Biochemist: The target is the addiction module toxin RelE from the Patescibacteria group: MKKVVILDPQADKEFCKLEDDVQDEFLSLIKMLTENGKLEYPDGKKIDKQLFEARVKIKNIYRGFYAYIRNNQIVILHLFQKKTQKTPLRNLKLAHKRLKIYE

The starting nanobody, numbered sequentially like the target, is: EVQLVESGGRLVRTGGSLRLSCAASGFINVYFYLGWFRQAPGKEREVVAAIRRSTDKTWHADSVKGRFTISRDNAKNTVYLQMNSLKPEDTAVYYCAAISFWVSGDPYVQYWGQGTQVTVSS

Here is the predicted structure of the unmutated complex.
Amino acid sequence: MKKVVILDPQADKEFCKLEDDVQDEFLSLIKMLTENGKLEYPDGKKIDKQLFEARVKIKNIYRGFYAYIRNNQIVILHLFQKKTQKTPLRNLKLAHKRLKIYE
Amino acid sequence: EVQLVESGGRLVRTGGSLRLSCAASGFINVYFYLGWFRQAPGKEREVVAAIRRSTDKTWHADSVKGRFTISRDNAKNTVYLQMNSLKPEDTAVYYCAAISFWVSGDPYVQYWGQGTQVTVSS
Repeated sequence: MKKVVILDPQADKEFCKLEDDVQDEFLSLIKMLTENGKLEYPDGKKIDKQLFEARVKIKNIYRGFYAYIRNNQIVILHLFQKKTQKTPLRNLKLAHKRLKIYE
Repeated sequence: EVQLVESGGRLVRTGGSLRLSCAASGFINVYFYLGWFRQAPGKEREVVAAIRRSTDKTWHADSVKGRFTISRDNAKNTVYLQMNSLKPEDTAVYYCAAISFWVSGDPYVQYWGQGTQVTVSS
């Protein structure tokens, strides 16, 4: 079942800062989300009750948190480069904070 | 939702120039490109040019490279198609399009404009 994929305004700013090849990889995953309504492992992973993770690796590791929301929509909440110095918890908390706008 | 309103289509002579405009309104974060398509009588609609929202990088079909240029205003609400050195084969209805994604093959268009007629006479 097709879904409509939107970006949270803050996630859109994060997307626009990514390098072109990273953006293209995320766009391929967004196409899969749109057409199939989900991502299969290893392209996607369920994180918790509400959040899912889109997974991109092109030289560096990138992640995109997304959630299913009302009206057959998927919202991309947070895009980031996974670095060893940053805690996963900060990124998870940010995605949940942004998700509250859609609940 | 996104609304697209084209303007600027008219009759011009071979070798002439024309600038099309498309005003976009609504949620811009549901598409990643704005583009122009055209449909000549009896032919399939084909992509002519597109501009990526995030970077303003452009793409043009081979048939129009060097003659047509897509651009966008500073407010990012209007996209233009500058058409130079027009030929009779450029005669078509031109549509503005909001393209959700385009990673290979044909672009995935989520929203279409109503179209504007361009006619190039000999």

Structural biologist: All structures and outcomes here are computed, not measured, and reflect how a prediction model rates each variant's interface.

Biochemist: What do the swaps V30S, Y33W, R52L and V103W do to the nanobody?

Structural biologist: They are predicted to impair binding. The binder's Arg52, in CDR2, starts with a salt bridge to target Asp24 and a hydrogen bond to Gln23, neither of which leucine can make. Tryptophan may also be too bulky where Val103 meets target Leu27 and Ser28. The variant has no reliable placement, so these are inferences.

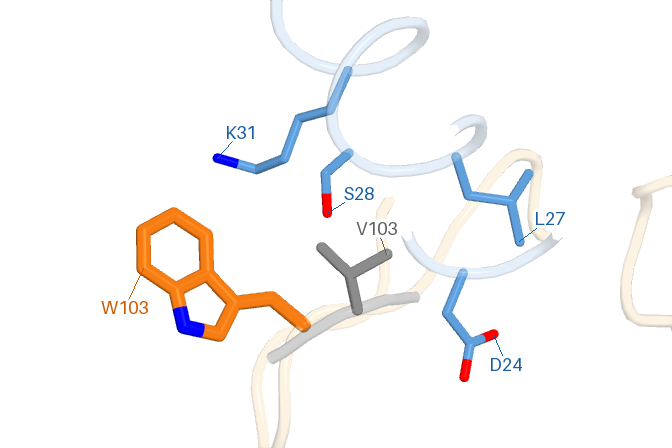
V103W overlaid on the earlier pose, with the old side chain gray, the new one orange and target Asp24, Leu27, Ser28 and Lys31 blue. Here and below, any dashes link polar atoms that lie close in one sampled model; some don't hold up in repeat predictions, and the text doesn't count them.

Biochemist: What about N29P with S100G?

Structural biologist: That pair scores below the starting design, which remains the baseline. In CDR1, Asn29 hydrogen-bonds to the backbone of target Leu7, and proline has no donor to offer. The binder's Ser100 has no steady contact, though glycine might loosen CDR3.

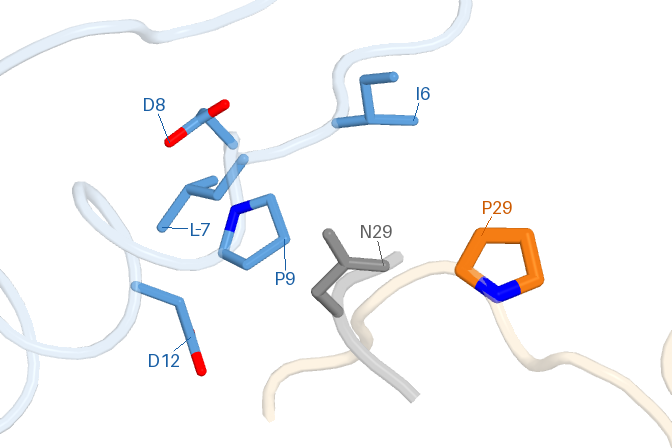
N29P laid onto the earlier pose, beside target Ile6, Leu7 and Asp12.

Biochemist: And S100Q with F101Y, both in CDR3?

Structural biologist: This step scores level with the baseline. Gln100 gains a hydrogen bond to the backbone of target Val5. Tyr101 still rests against target Lys31, but trades contact with Thr34 for a hydrogen bond to Glu35. The new bonds bring no clear net gain, and neither swap is kept.

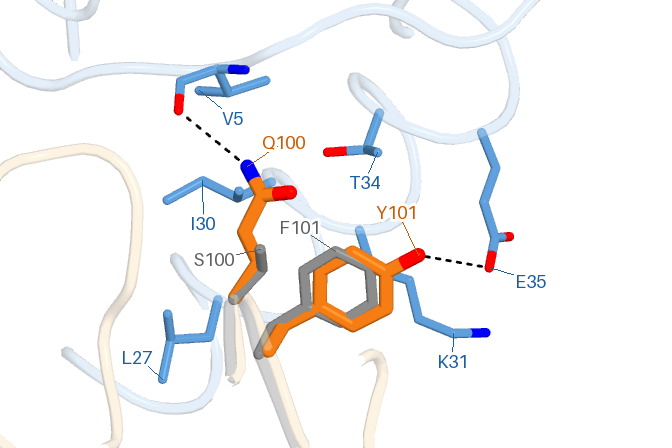
F101Y and S100Q with target Val5, Lys31, Thr34 and Glu35.

Biochemist: How do R52N, S54I, F101Y and Y108W fare?

Structural biologist: They underperform in silico, leaving the binding geometry uncertain. Asparagine lacks the charge Arg52 offers target Asp24, and isoleucine lacks the hydroxyl Ser54 offers target Gln23. Both CDR3 rings touching target Thr34 change too, so CDR2 may not be the only cause.

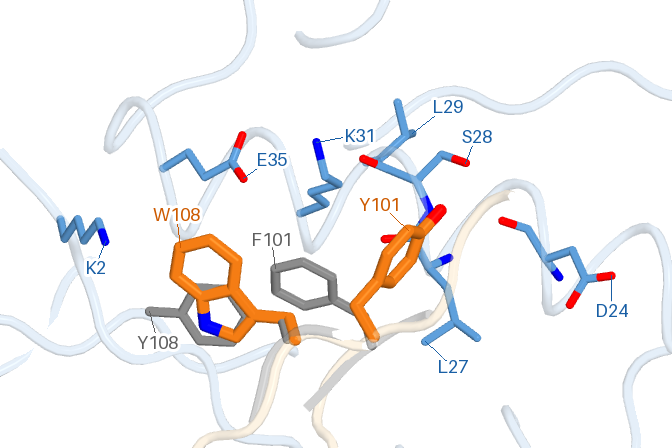
F101Y and Y108W superimposed on the earlier pose, near target Lys2, Leu27, Lys31 and Glu35.

Biochemist: Suppose the swaps are V30S, F101Y, V103T and P107S.

Structural biologist: Predicted binding is about unchanged, so the baseline stays. Ser30 touches target Ile6 as valine does, and Tyr101 adds a hydrogen bond to target Glu35. Thr103 gives up valine's packing against target Leu27 and Ser28, perhaps offsetting the gains. Binder position 107 makes no lasting contact either way.

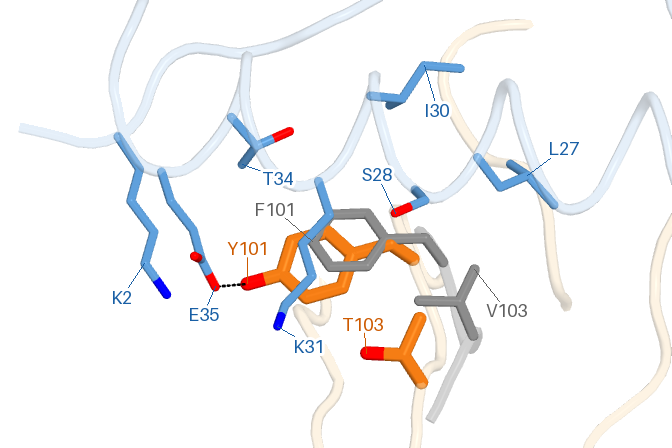
F101Y and V103T with target Leu27, Ser28, Lys31 and Glu35.

Biochemist: What comes of V30L and Y33M in CDR1?

Structural biologist: The variant is less likely to bind, by the model. Val30 sits against target Ile6, while Tyr33 only grazes target Leu27. Both replacements are hydrophobic, and without a dependable new pose, the contacts don't explain the drop.

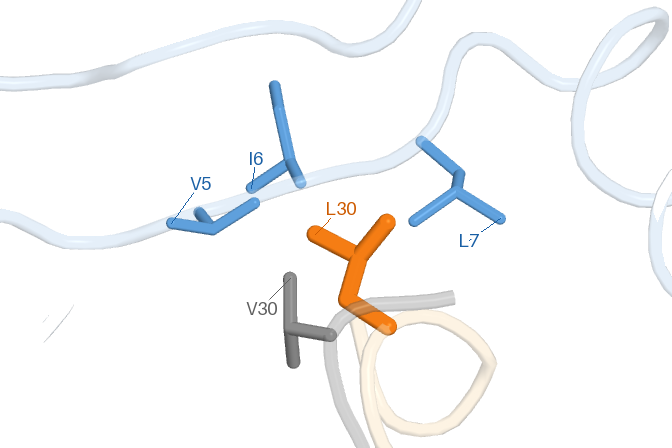
V30L placed on the earlier pose, beside target Val5, Ile6 and Leu7.

Biochemist: And N29K, F32V, F101D and Y108H?

Structural biologist: That set scores below the baseline. The binder's Phe32 lies on a hydrophobic patch of target Leu7, Phe15, Leu27 and Ile30, which valine probably cannot cover. Asp101 also puts a short, charged group where a ring lay along target Lys31 and Thr34.

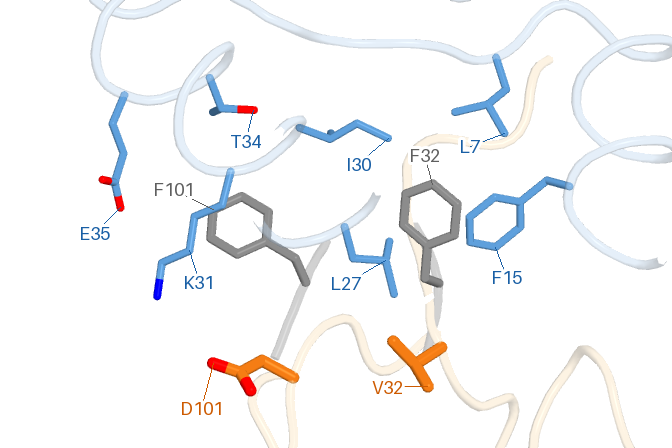
F32V and F101D with target Leu7, Phe15, Leu27, Lys31 and Thr34.

Biochemist: What happens with Y33F, T55S, K57S and F101Y?

Structural biologist: Together they are predicted to improve binding, and they become the baseline. Phe33, lacking tyrosine's hydroxyl, now packs against target Leu27, which Tyr101 also reaches. Ser55 and Ser57 only brush target Asp20, but the binder's Arg52 takes over the salt bridge Lys57 made there. Better coverage of Leu27 is a plausible reason, though no swap is isolated.

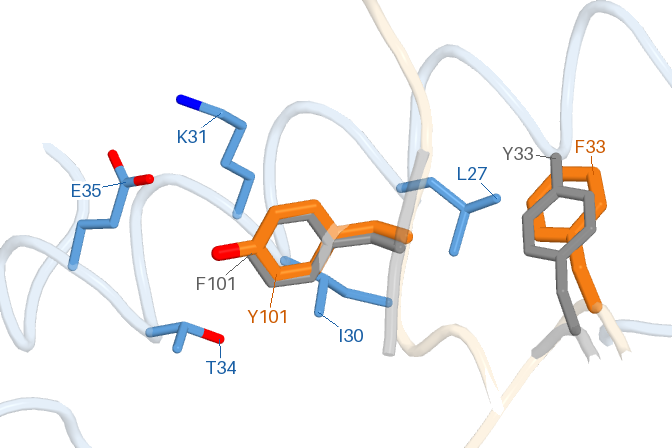
F101Y and Y33F with target Leu27, Ile30, Lys31 and Thr34.

Biochemist: From there, what do N29V, S54D, S100F and Y101W give?

Structural biologist: A design that scores far below the new baseline and has no clear pose. Valine cannot reproduce Asn29's side-chain hydrogen bond to target Leu7. Asp54 brings negative charge toward an acidic face of the target, and the larger rings at 100 and 101 may crowd its helix.

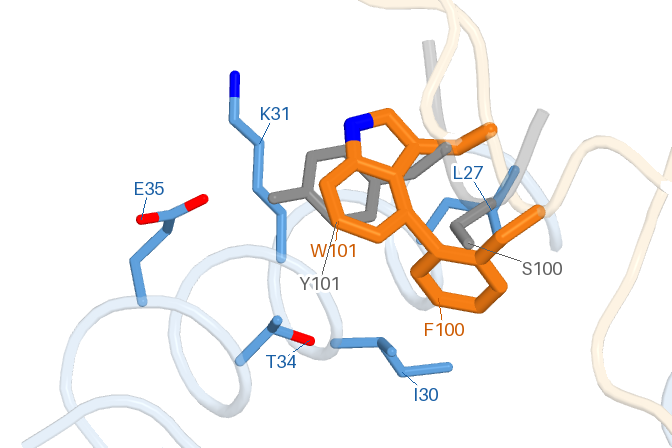
Y101W and S100F with target Leu27, Ile30, Lys31 and Thr34.

Biochemist: How about S55H, Y101E, V103K and Y108E?

Structural biologist: They are predicted to impair binding severely. The binder's Tyr101 and Val103 both lie against target Leu27 and Lys31. Glutamate might seem a natural partner for that lysine, but the surface appears to favor nonpolar packing over added charges.

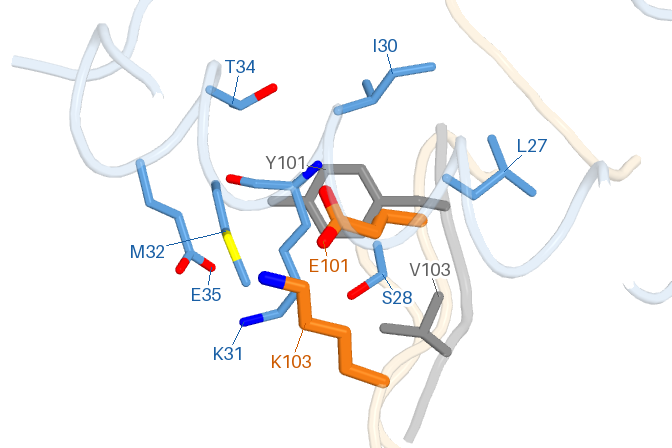
Y101E and V103K overlaid on the earlier pose, near target Leu27, Ser28, Lys31 and Glu35.

Biochemist: What if S55T, S57K and Y101F restore the starting residues, alongside Q110L?

Structural biologist: The result roughly ties the baseline and is not adopted. Lys57 reclaims the salt bridge to target Asp20 from Arg52, Phe101 loses touch with target Leu27, and Leu110 finds no steady partner. This hints that the retained Phe33 matters to the earlier gain, although Q110L clouds the comparison.

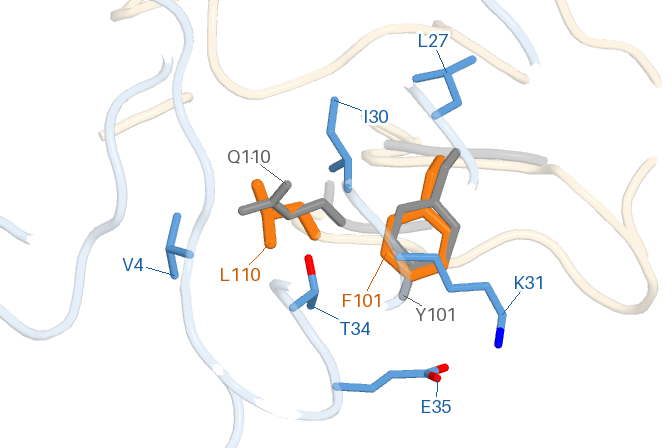
Y101F and Q110L with target Val4, Leu27, Lys31 and Thr34.

Biochemist: And R52H, S57N, Y101E and Q110W?

Structural biologist: That step underperforms badly in silico. The baseline's Arg52 links target Asp20, Gln23 and Asp24, a span that a shorter, mostly neutral histidine is unlikely to manage. Glu101 also removes the ring lying on the target's helix.

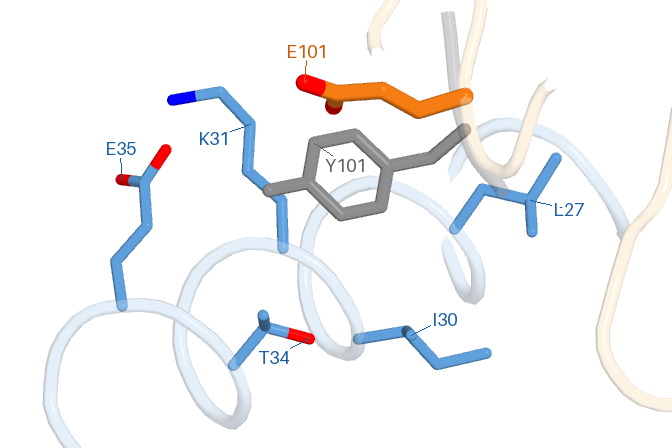
Y101E laid onto the earlier pose, beside target Leu27, Lys31, Thr34 and Glu35.

Biochemist: Where do V30I, F32T, S57N and Y101I land?

Structural biologist: They score far below the baseline. The binder loses Phe32's ring against target Leu7, Phe15 and Leu27, and Tyr101's against target Lys31 and Thr34. Smaller, branched side chains probably cannot replace those flat surfaces, though the new contacts are unresolved.

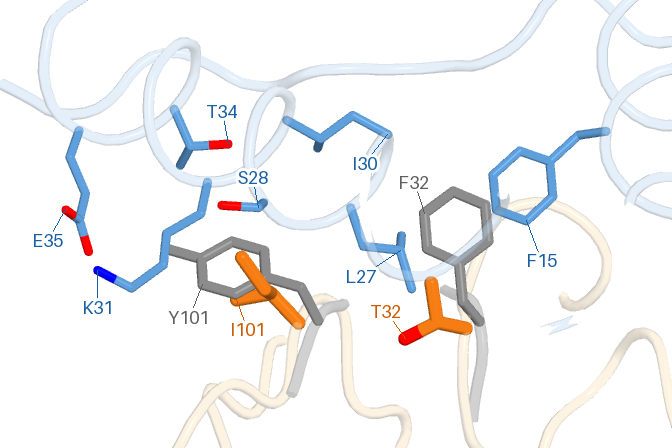
Y101I and F32T set on the earlier pose, with target Phe15, Leu27, Lys31 and Thr34.

Biochemist: What about R52H paired with V103N?

Structural biologist: By the model, it is much less likely to bind. Even with the aromatic residues intact, histidine presumably forfeits the salt bridges to target Asp20 and Asp24, while Asn103 puts a polar amide beside target Leu27. Either could be responsible.

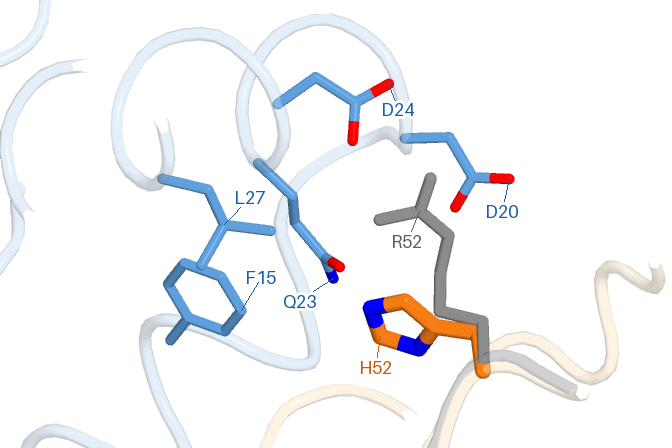
R52H overlaid on the earlier pose, near target Asp20, Gln23 and Asp24.

Biochemist: How does the model treat N29W, F32Y, R52L and Y101E?

Structural biologist: They are predicted to impair binding sharply. The binder gives up Asn29's amide at target Leu7, Arg52's charge at the target's aspartates and Tyr101's ring. Tyr32 also brings a hydroxyl to the hydrophobic patch, where burying it could be costly.

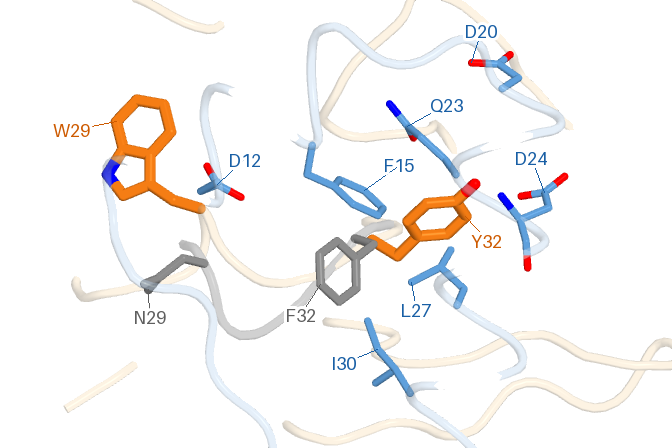
N29W and F32Y superimposed on the earlier pose, with target Asp12, Phe15, Leu27 and Ile30.

Biochemist: And V30P, F32G, S54R and S55D?

Structural biologist: The variant greatly underperforms in silico. Gly32 leaves no side chain for the patch around target Phe15, and Pro30 may distort CDR1. Arginine is probably too large where Ser54 meets target Cys16 and Gln23, and Asp55 could repel target Asp20.

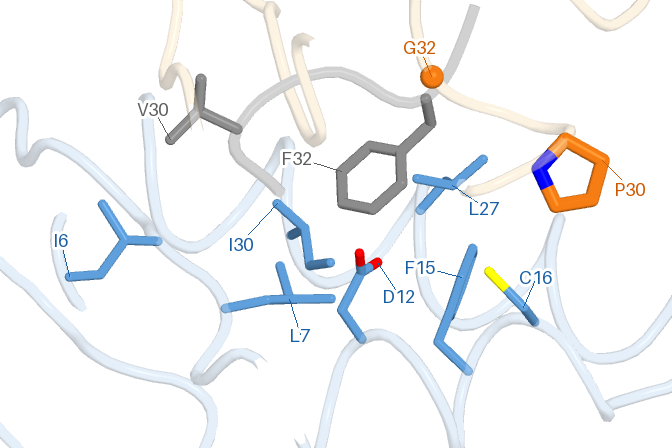
F32G and V30P with target Ile6, Leu7, Phe15 and Leu27.

Biochemist: What follows from F32Y, S54T, Y101R and Y108R?

Structural biologist: Binding becomes far less likely, by the model, and no convincing pose emerges. Tyr32 again adds polarity at a nonpolar site, and Arg101 would put positive charge beside target Lys31. The shares of Thr54 and Arg108 cannot be separated out.

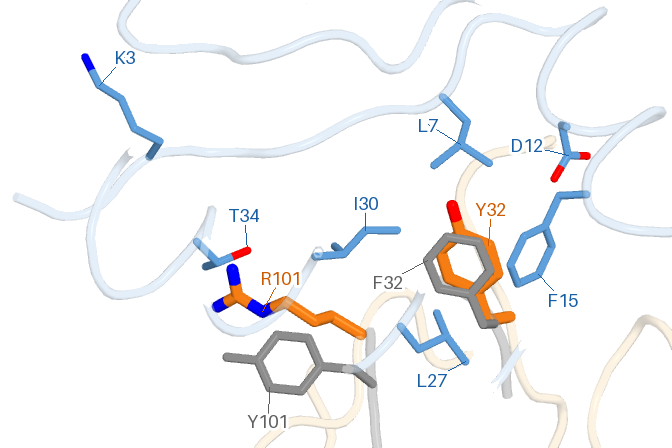
F32Y and Y101R with target Leu7, Phe15, Leu27 and Thr34.

Biochemist: What about N29S and F32H?

Structural biologist: They score on a par with the baseline, which stays. Ser29 loses the hydrogen bonds to target Leu7 but still touches Asp12, and His32 holds on to target Phe15 and Leu27. A compact, flat ring may be enough there, and Asn29's bonds appear dispensable in this combination.

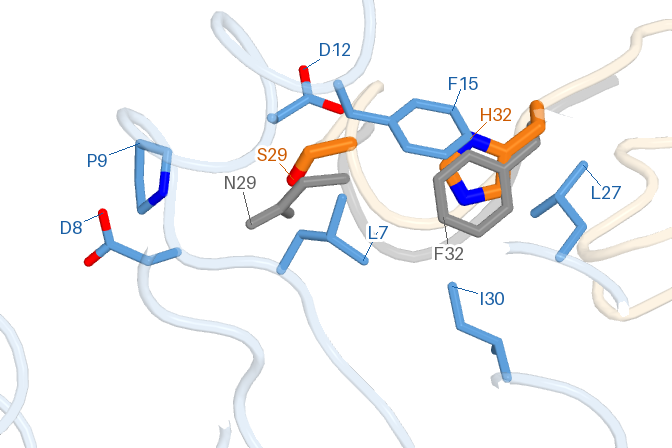
F32H and N29S with target Leu7, Asp12, Phe15 and Leu27.

Biochemist: And S100Q with Q110L?

Structural biologist: That pair outperforms the baseline in silico by a wide margin and is kept. Where Ser100 only skims target Leu27, the longer Gln100 hydrogen-bonds to the backbone of target Val5 and packs against Ile30, which the binder's Phe32 no longer touches. Leu110 has no steady contact, whereas Gln110 grazed target Val4, and the binder's Ser55 gains a hydrogen bond to target Asp20. The contacts point to Gln100, but each swap also appears in an earlier neutral step, so the gain may depend on the combination or on the binder's Phe33.

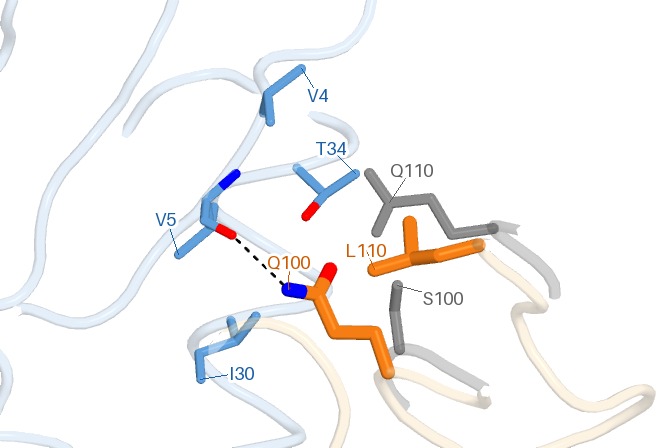
S100Q and Q110L with target Val4, Val5, Ile30 and Thr34.

Biochemist: Which design is best overall?

Structural biologist: That one, which carries Y33F, T55S, K57S, S100Q, F101Y and Q110L. It scores far above the start, with a confidently predicted interface.

Its sequence is: EVQLVESGGRLVRTGGSLRLSCAASGFINVYFFLGWFRQAPGKEREVVAAIRRSSDSTWHADSVKGRFTISRDNAKNTVYLQMNSLKPEDTAVYYCAAIQYWVSGDPYVLYWGQGTQVTVSS

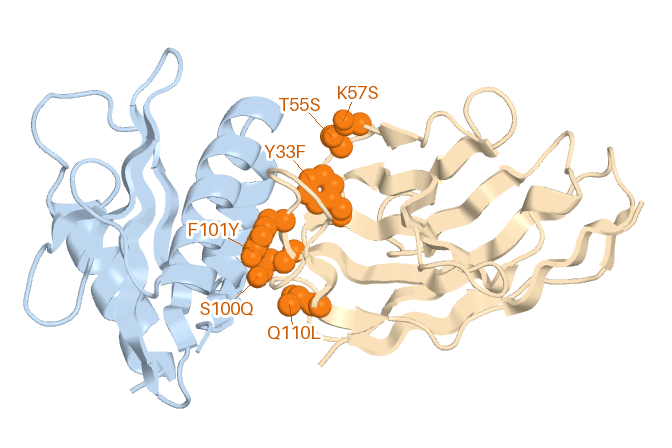
The whole final complex, with the target pale blue, the binder pale orange and side chains that differ from the start as orange spheres.

Biochemist: So what does this target want from a binder?

Structural biologist: The predictions favor rings on its hydrophobic face: phenylalanine at binder position 32 against target Leu7, Phe15 and Leu27, with histidine tolerated, and phenylalanine at 33. Along the target's Lys31 and Thr34, they favor tyrosine or phenylalanine at binder position 101, with a small valine or threonine nearby at 103.

Around that core, they favor polar partners. The binder's Arg52 serves target Asp20, Gln23 and Asp24, Arg53 pairs with target Asp12, and Ser54 fits beside target Cys16 and Gln23. Gln100 and the more replaceable Asn29 bond to the target's strand backbone at Val5 and Leu7, respectively.

They disfavor replacing Arg52 or Ser54, removing the ring or adding a hydroxyl at 32, and putting charge at 101 or 103. Those warnings all come from combined swaps, so they are patterns rather than isolated effects.